# A nanobody against poly(3-hydroxybutyrate) depolymerase

The surface covered by this nanobody was a mostly helical patch with aromatic and other nonpolar side chains in the middle and charged ones around the rim. It belonged to a poly(3-hydroxybutyrate) depolymerase from Rhodocyclales, of which the sequence shown may be a single domain.

Target sequence: MSDIVITRKHTLGLRKARAAAERVAADLQARFDLVYTWSDSNSLVFDRPGVAGQLALARHEVALTVRLGLFYRPFRAALEDEIHAYFDREFAG

Starting nanobody: QVQLVESGGGLVQAGGSLRLSCAASGRILSILQSAWFRQAPGKEREFVAAVRRSGSTLYADSVKGRFTISRDNAKNTVFLQMNSLKPEDTAVYYCAALIRVDEDGSLVLKLYWGQGTQVTVSS

The predicted pose of the binder on its target:
Amino acid sequence: MSDIVITRKHTLGLRKARAAAERVAADLQARFDLVYTWSDSNSLVFDRPGVAGQLALARHEVALTVRLGLFYRPFRAALEDEIHAYFDREFAG
Amino acid sequence: QVQLVESGGGLVQAGGSLRLSCAASGRILSILQSAWFRQAPGKEREFVAAVRRSGSTLYADSVKGRFTISRDNAKNTVFLQMNSLKPEDTAVYYCAALIRVDEDGSLVLKLYWGQGTQVTVSS
Repeated sequence: MSDIVITRKHTLGLRKARAAAERVAADLQARFDLVYTWSDSNSLVFDRPGVAGQLALARHEVALTVRLGLFYRPFRAALEDEIHAYFDREFAG
Repeated sequence: QVQLVESGGGLVQAGGSLRLSCAASGRILSILQSAWFRQAPGKEREFVAAVRRSGSTLYADSVKGRFTISRDNAKNTVFLQMNSLKPEDTAVYYCAALIRVDEDGSLVLKLYWGQGTQVTVSS
């Protein structure tokens, strides 16, 4: 189903996690040329041709799932590594 | 602007060899991964081979053992060495690369495509 699944634990509580998620979503949009929208109070969806994703919030974790179109699938590992590096910088500690 | 330009295609007899090149030019910060795809007449474009910045490679089953992908980081160029060519390898070969670029102060990761180079393998 999903080509990339990334999970990070957090201790922010949902209100602060939503604010952090919006900052992450805005940065991902800028860095990866994506468009995001809130699909409900705890989920952001990302979309562009060939890439679709969701950032889901829970009380103690955030999860990103990404589905890749045929022409992006060979690049899965490189994309996953870049997203991990980004999350490590933004969620350090 | 970033451009990918393929070269090295042509006509070759079955059993022969060709070496394709794909040179990337423009304002490139880094190339994370390069790949070759191909499209035969009447068929969908299909994956052939990929090489990551680390040097790790990936091949489609139909070309393993016959094709070798490699890269020259100093020249931002990726190569596809095609040996033991068969008529079913006839296709337009496309270079693709996942490239980090600077767009007006923002670092953006984009997938770029070349225009393609024709490879024709005669029996």

Numbering runs sequentially along each chain and follows no antibody scheme. All structures and binding effects described here came from computation rather than experiment.

In the starting model, the nanobody's framework lay against target F71 and P74, while CDR1 and CDR3 met over target F75. CDR3 also reached target R31, F32 and D33, and binder R52 and R100 formed salt bridges with target D81 and E82, respectively. Each design was made from the best one so far, called the reference, and compared with it.

## Around target F75 and R31

The first design carried A96I, at the base of CDR3, where the alanine only grazed target F75. The modelled interface deteriorated sharply. No reliable bound arrangement emerged, so there were no new contacts to inspect. A bulkier, branched side chain may not have fitted between the binder's core and the target's ring.

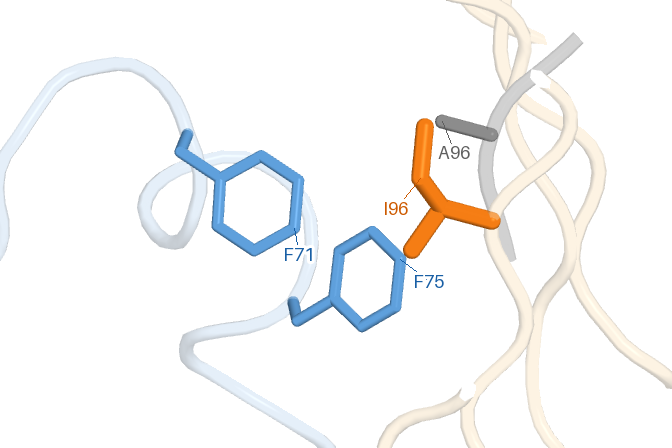
Binder substitution A96I near target F71 and F75, with the old side chain in gray, the new one in orange and target residues in blue. The close-ups each come from a single predicted structure, whose polar contacts are dashed; some don't hold up in repeat predictions, and the text doesn't count them.

L98F replaced a CDR3 leucine that rested against target F75 and L79. It was computed to be highly unfavorable, and again the complex could not be modelled with confidence. Both residues are hydrophobic, which suggested a problem of shape: a rigid ring may not settle where leucine did.

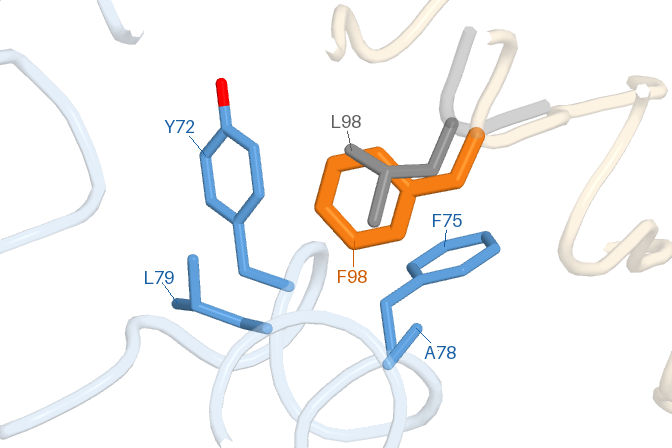
Binder L98F with target Y72, F75, A78 and L79.

In CDR1, Q33A removed a glutamine that hydrogen-bonded to the backbone of target P74 and leaned on target F75. The modelled interface improved, and this design became the reference. Alanine gave up the hydrogen bond but kept the contact with F75. Burying an amide costs it its interactions with water, so a methyl group probably suited this nonpolar spot better.

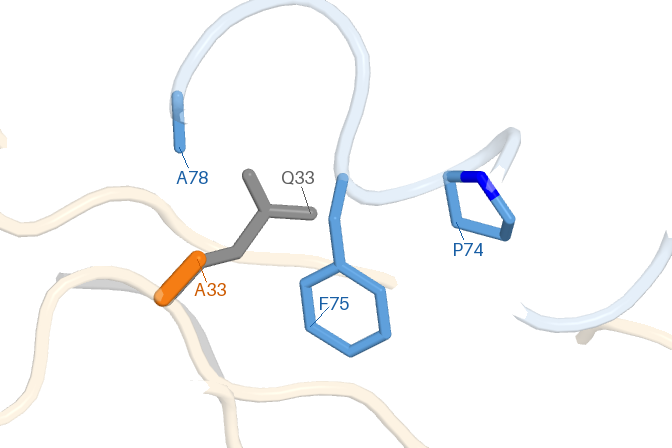
Binder Q33A with target P74, F75 and A78.

L107V shortened a CDR3 leucine that lightly brushed target A30 and R31. The computed effect was neutral, and the reference was kept. Valine made only faint contact with R31, and elsewhere the salt bridge from binder R52 to target D81 disappeared. So peripheral a side chain may have contributed little in either form.

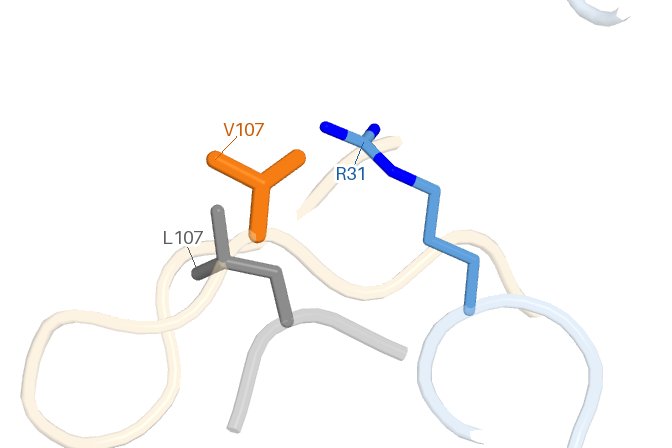
Binder L107V beside target R31.

A96G removed the methyl group that just reached target F75. This was computed to be unfavorable. Glycine remained marginally in touch with F75, and binder K110 gained contact with target D33, so the contacts offered no clear explanation. Together with A96I, the result suggested that alanine filled a small space, or steadied the strand, without crowding it.

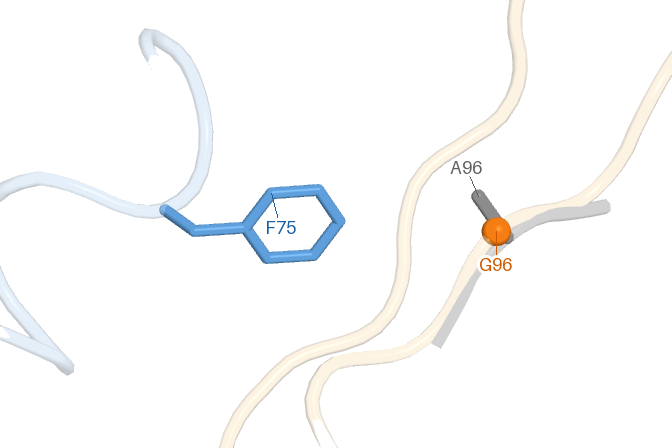
Binder A96G beside target F75.

The CDR1 serine replaced in S34W hardly touched target F75. The modelled interface stayed about level, and the substitution was not kept. Tryptophan made no more contact with F75 than serine had, although binder L111 now met target F71 and binder R100 no longer lay near the like charge of target R31. The side chain at 34 probably pointed away from the target.

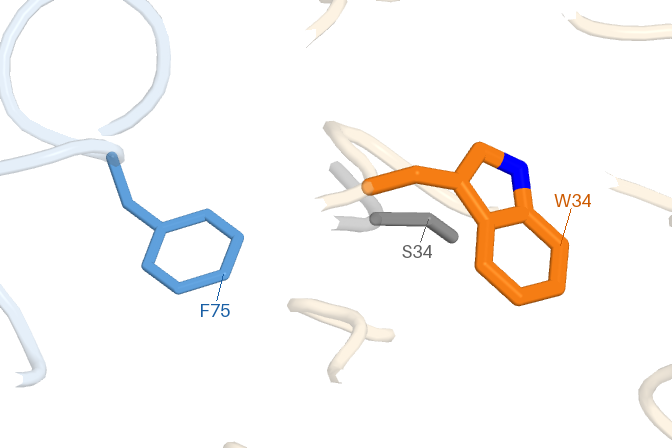
Binder S34W near target F75.

## CDR3 beside target F32

L109I altered a residue that lay against target F32 and formed a backbone-to-backbone hydrogen bond with target R31. The substitution was computed to be favorable and joined Q33A in the reference. Isoleucine preserved both interactions and also reached target E82. Elsewhere, the salt bridge between binder R52 and target D81 was lost, as was the close approach of binder R100 to target R31. Branching near the backbone favors an extended chain and may have supported the pairing with R31, though added packing or reduced repulsion could also have helped.

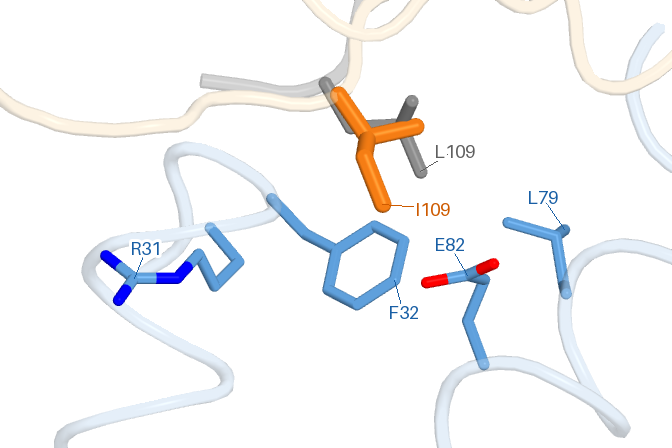
Binder L109I with target R31, F32, L79 and E82.

A96W/I109M changed both the alanine at the edge of target F75 and the isoleucine touching target R31, F32 and E82. The modelled interface deteriorated severely, leaving no trustworthy structure of the complex. Crowding by tryptophan would be consistent with A96I, but the effect of methionine could not be separated from it.

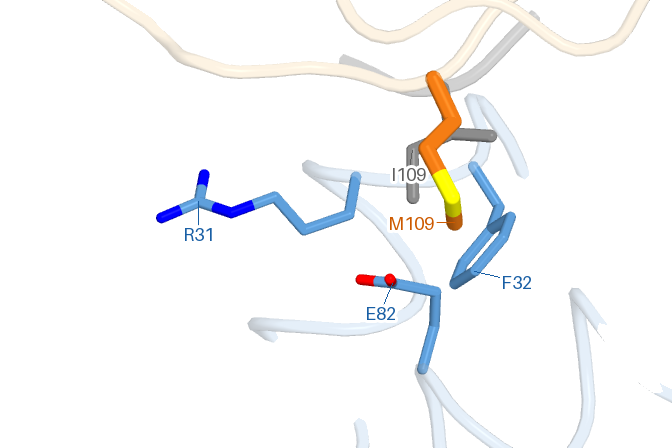
Binder I109M, laid onto the earlier design's pose, with target R31, F32 and E82.

I109F alone put a ring in place of the isoleucine that packed against target F32 and E82 and bonded to the backbone of target R31. It was computed to be strongly unfavorable. Phenylalanine kept the packing and extended it to target L79, and binder V108 came against R31, but the backbone hydrogen bond at 109 was gone. The larger side chain may have pushed the two main chains apart, a loss that extra nonpolar contact did not repay.

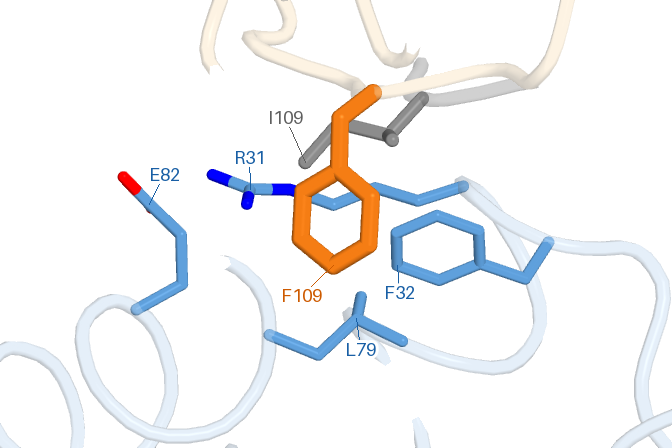
Binder I109F with target R31, F32, L79 and E82.

## The face over target P74 and F75

R52W/A96V replaced the CDR2 arginine, which in this reference rested on target A77, and the alanine that skimmed target F75. The modelled interface deteriorated. Tryptophan covered target A77 and A78, and valine pressed more fully on F75. Valine might have crowded its site, and tryptophan could never pair with target D81, but neither could be blamed individually.

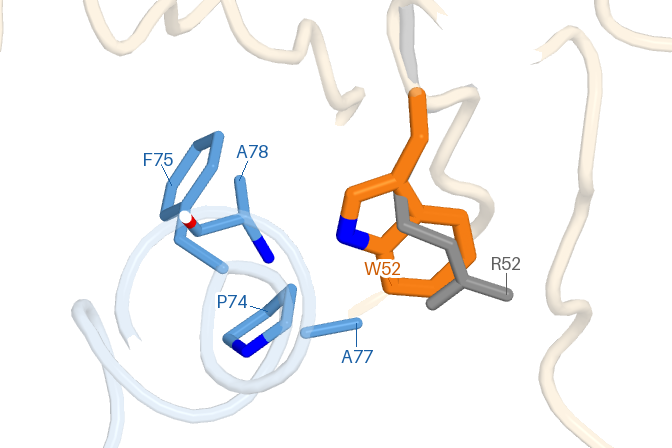
Binder R52W with target P74, F75, A77 and A78.

S34D introduced a negative charge at the serine that lay just within reach of target F75. No appreciable change was computed, and serine stayed. Aspartate touched F75 just as lightly. Tolerance of both a charge and a large ring supported the idea that this side chain took little part in the interface.

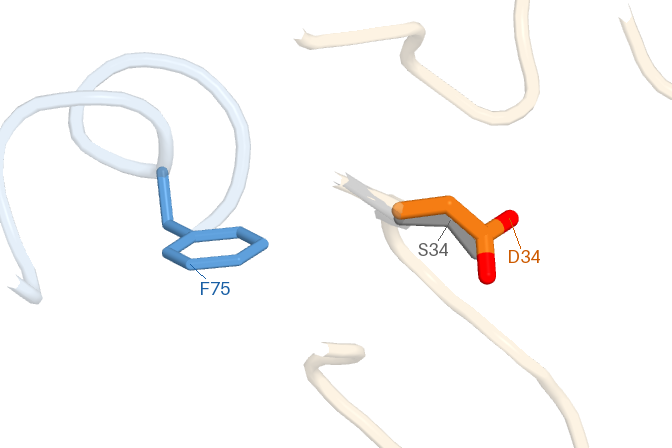
Binder S34D near target F75.

In CDR2, A50Y enlarged an alanine that had only glancing contact with target P74. The result was computed to be unfavorable. Tyrosine packed against target P74 and F75, and binder R52 regained its salt bridge with target D81. These gains did not account for the outcome, although the ring may have strained an already close fit.

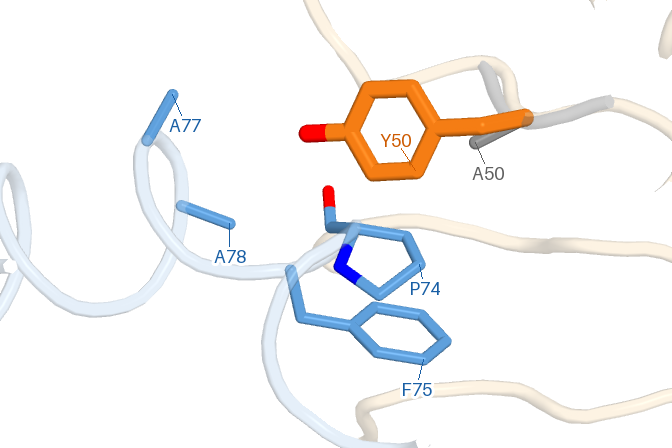
Binder A50Y with target P74, F75, A77 and A78.

A35L/L107F enlarged an alanine seated on target F75 and a leucine whose backbone, in this reference, hydrogen-bonded to target R31. The modelled interface deteriorated greatly, and no dependable binding position was found. Leucine at 35 might have collided with F75, but neither substitution was tested alone.

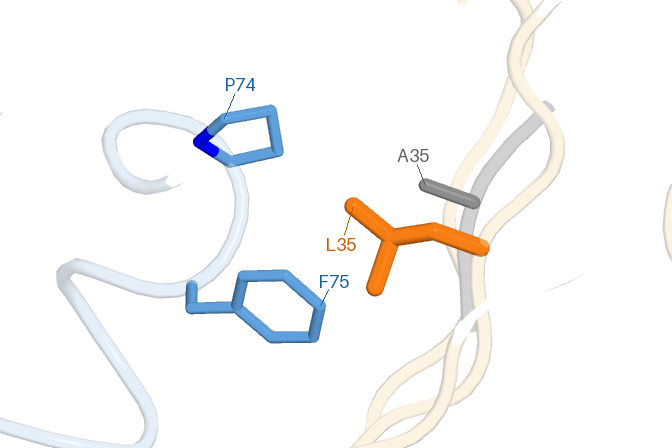
Binder A35L with target P74 and F75.

A33N placed an amide where the reference's alanine lay on target F75. This was computed to be very unfavorable. Asparagine still touched F75, but the whole nanobody shifted. Binder L32 lost target E82, binder A35 lost F75, and binder R45 left target F71. Instead, binder F37 and R45 met target L70, and binder R52 met F75. Both amides tried here fared worse than alanine, probably because of their polarity, and the shorter asparagine may have been unable to make glutamine's compensating hydrogen bond.

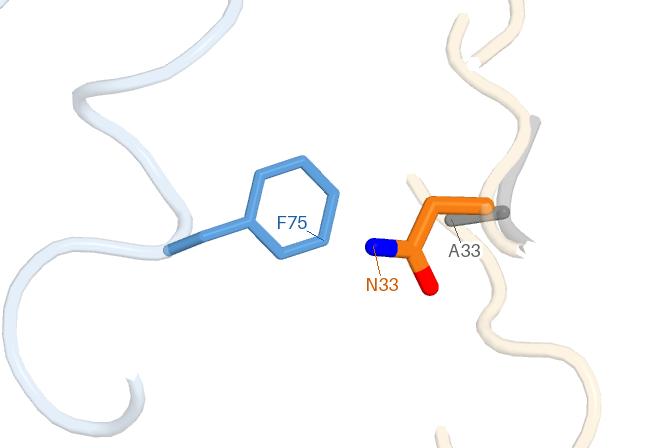
Binder A33N beside target F75, with the old binder laid onto the new pose.

## The charged rim

S54G/L107V combined a change at a CDR2 serine that had no persistent target contact with a change at the leucine bonded through its backbone to target R31. The modelled interface improved, and both substitutions entered the reference. Glycine made no lasting contact either. Valine kept the hydrogen bond and also packed against R31, while the salt bridge from binder R52 to target D81 returned. Glycine may have eased the CDR2 turn, or valine may have fitted better now that isoleucine occupied 109. L107V had been neutral only in an earlier background, so the credit could not be assigned.

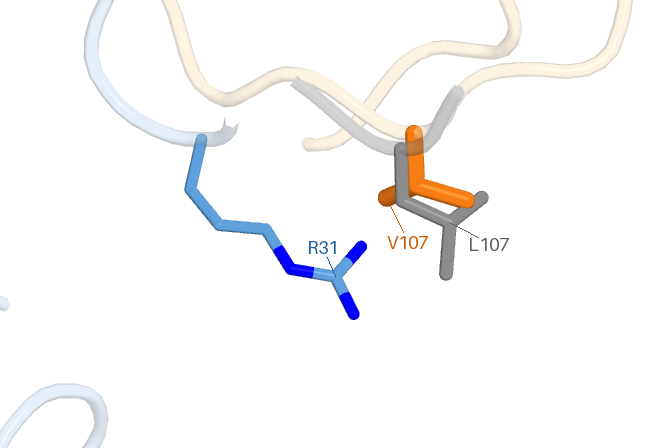
Binder L107V beside target R31.

V108K replaced a CDR3 valine that by then made only slight contact with target A30 and R31. It was computed to be favorable, and the design became the reference. Lysine lay along target D33, formed a salt bridge with it and hydrogen-bonded to the backbone of target A30. Its long, positively charged side chain apparently made use of polar partners that valine could not engage.

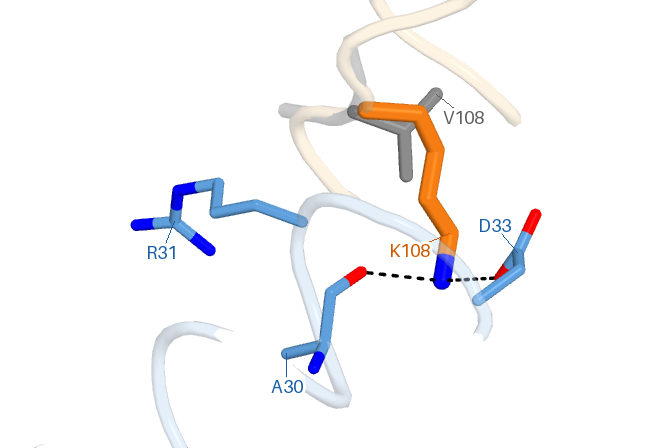
Binder V108K with target A30, R31 and D33.

R100S removed the CDR3 arginine that formed a salt bridge with target E82. The modelled interface was essentially as good as before, and arginine was retained. Serine had no stable target contact, while binder V107 gained a backbone hydrogen bond to target R31 and binder I109 packed against that same residue. Either these adjustments offset the loss or the salt bridge had been worth little.

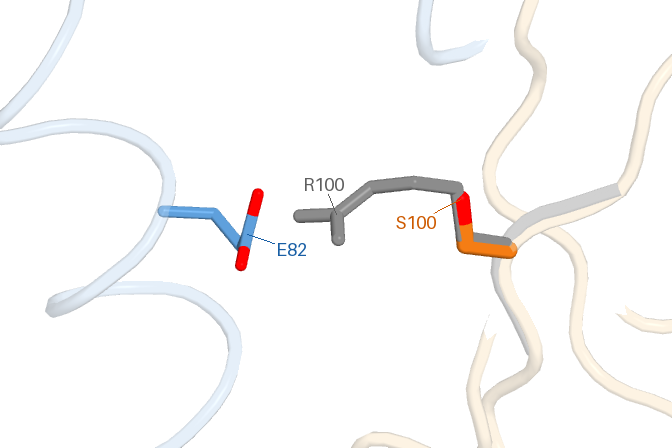
Binder R100S near target E82.

## The assembled interface

The best design overall carried Q33A/S54G/L107V/V108K/L109I. Its interface was modelled with confidence and was predicted to be far better than that of the starting nanobody.

Final nanobody: QVQLVESGGGLVQAGGSLRLSCAASGRILSILASAWFRQAPGKEREFVAAVRRGGSTLYADSVKGRFTISRDNAKNTVFLQMNSLKPEDTAVYYCAALIRVDEDGSVKIKLYWGQGTQVTVSS

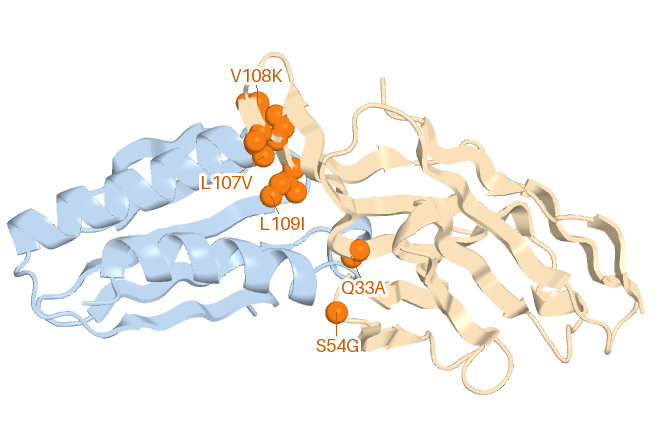
The whole final complex, with the target in pale blue, the binder in pale orange and the side chains that differ from the start as orange spheres.

## What the target wants from a binder

The predictions favored a close, nonpolar fit around target F75, made by alanines at binder 33, 35 and 96 and leucines at 98 and 111. Alanine was also preferred to tyrosine at binder 50, beside target P74. Binder F37, R45, F47 and W113 covered target F71 and P74, but these positions and L111 were never varied, and 35 was changed only as part of a pair.

Along target A30 to D33, the models favored isoleucine at binder 109, packed on target F32 with its backbone bonded to target R31, and lysine at binder 108, paired with target D33. Valine at binder 107 and glycine at 54 were favorable as a pair. The other salt bridges looked less decisive: the one from binder R52 to target D81 came and went without tracking the outcome, and binder R100 could be replaced at little computed cost. Binder 34 tolerated very different side chains.

The predictions argued against amides at binder 33, against shrinking or enlarging alanine 96, and against aromatic rings at 50, 98 and 109. Extra contact alone was a poor guide, especially when it came at the expense of the backbone pairing with target R31.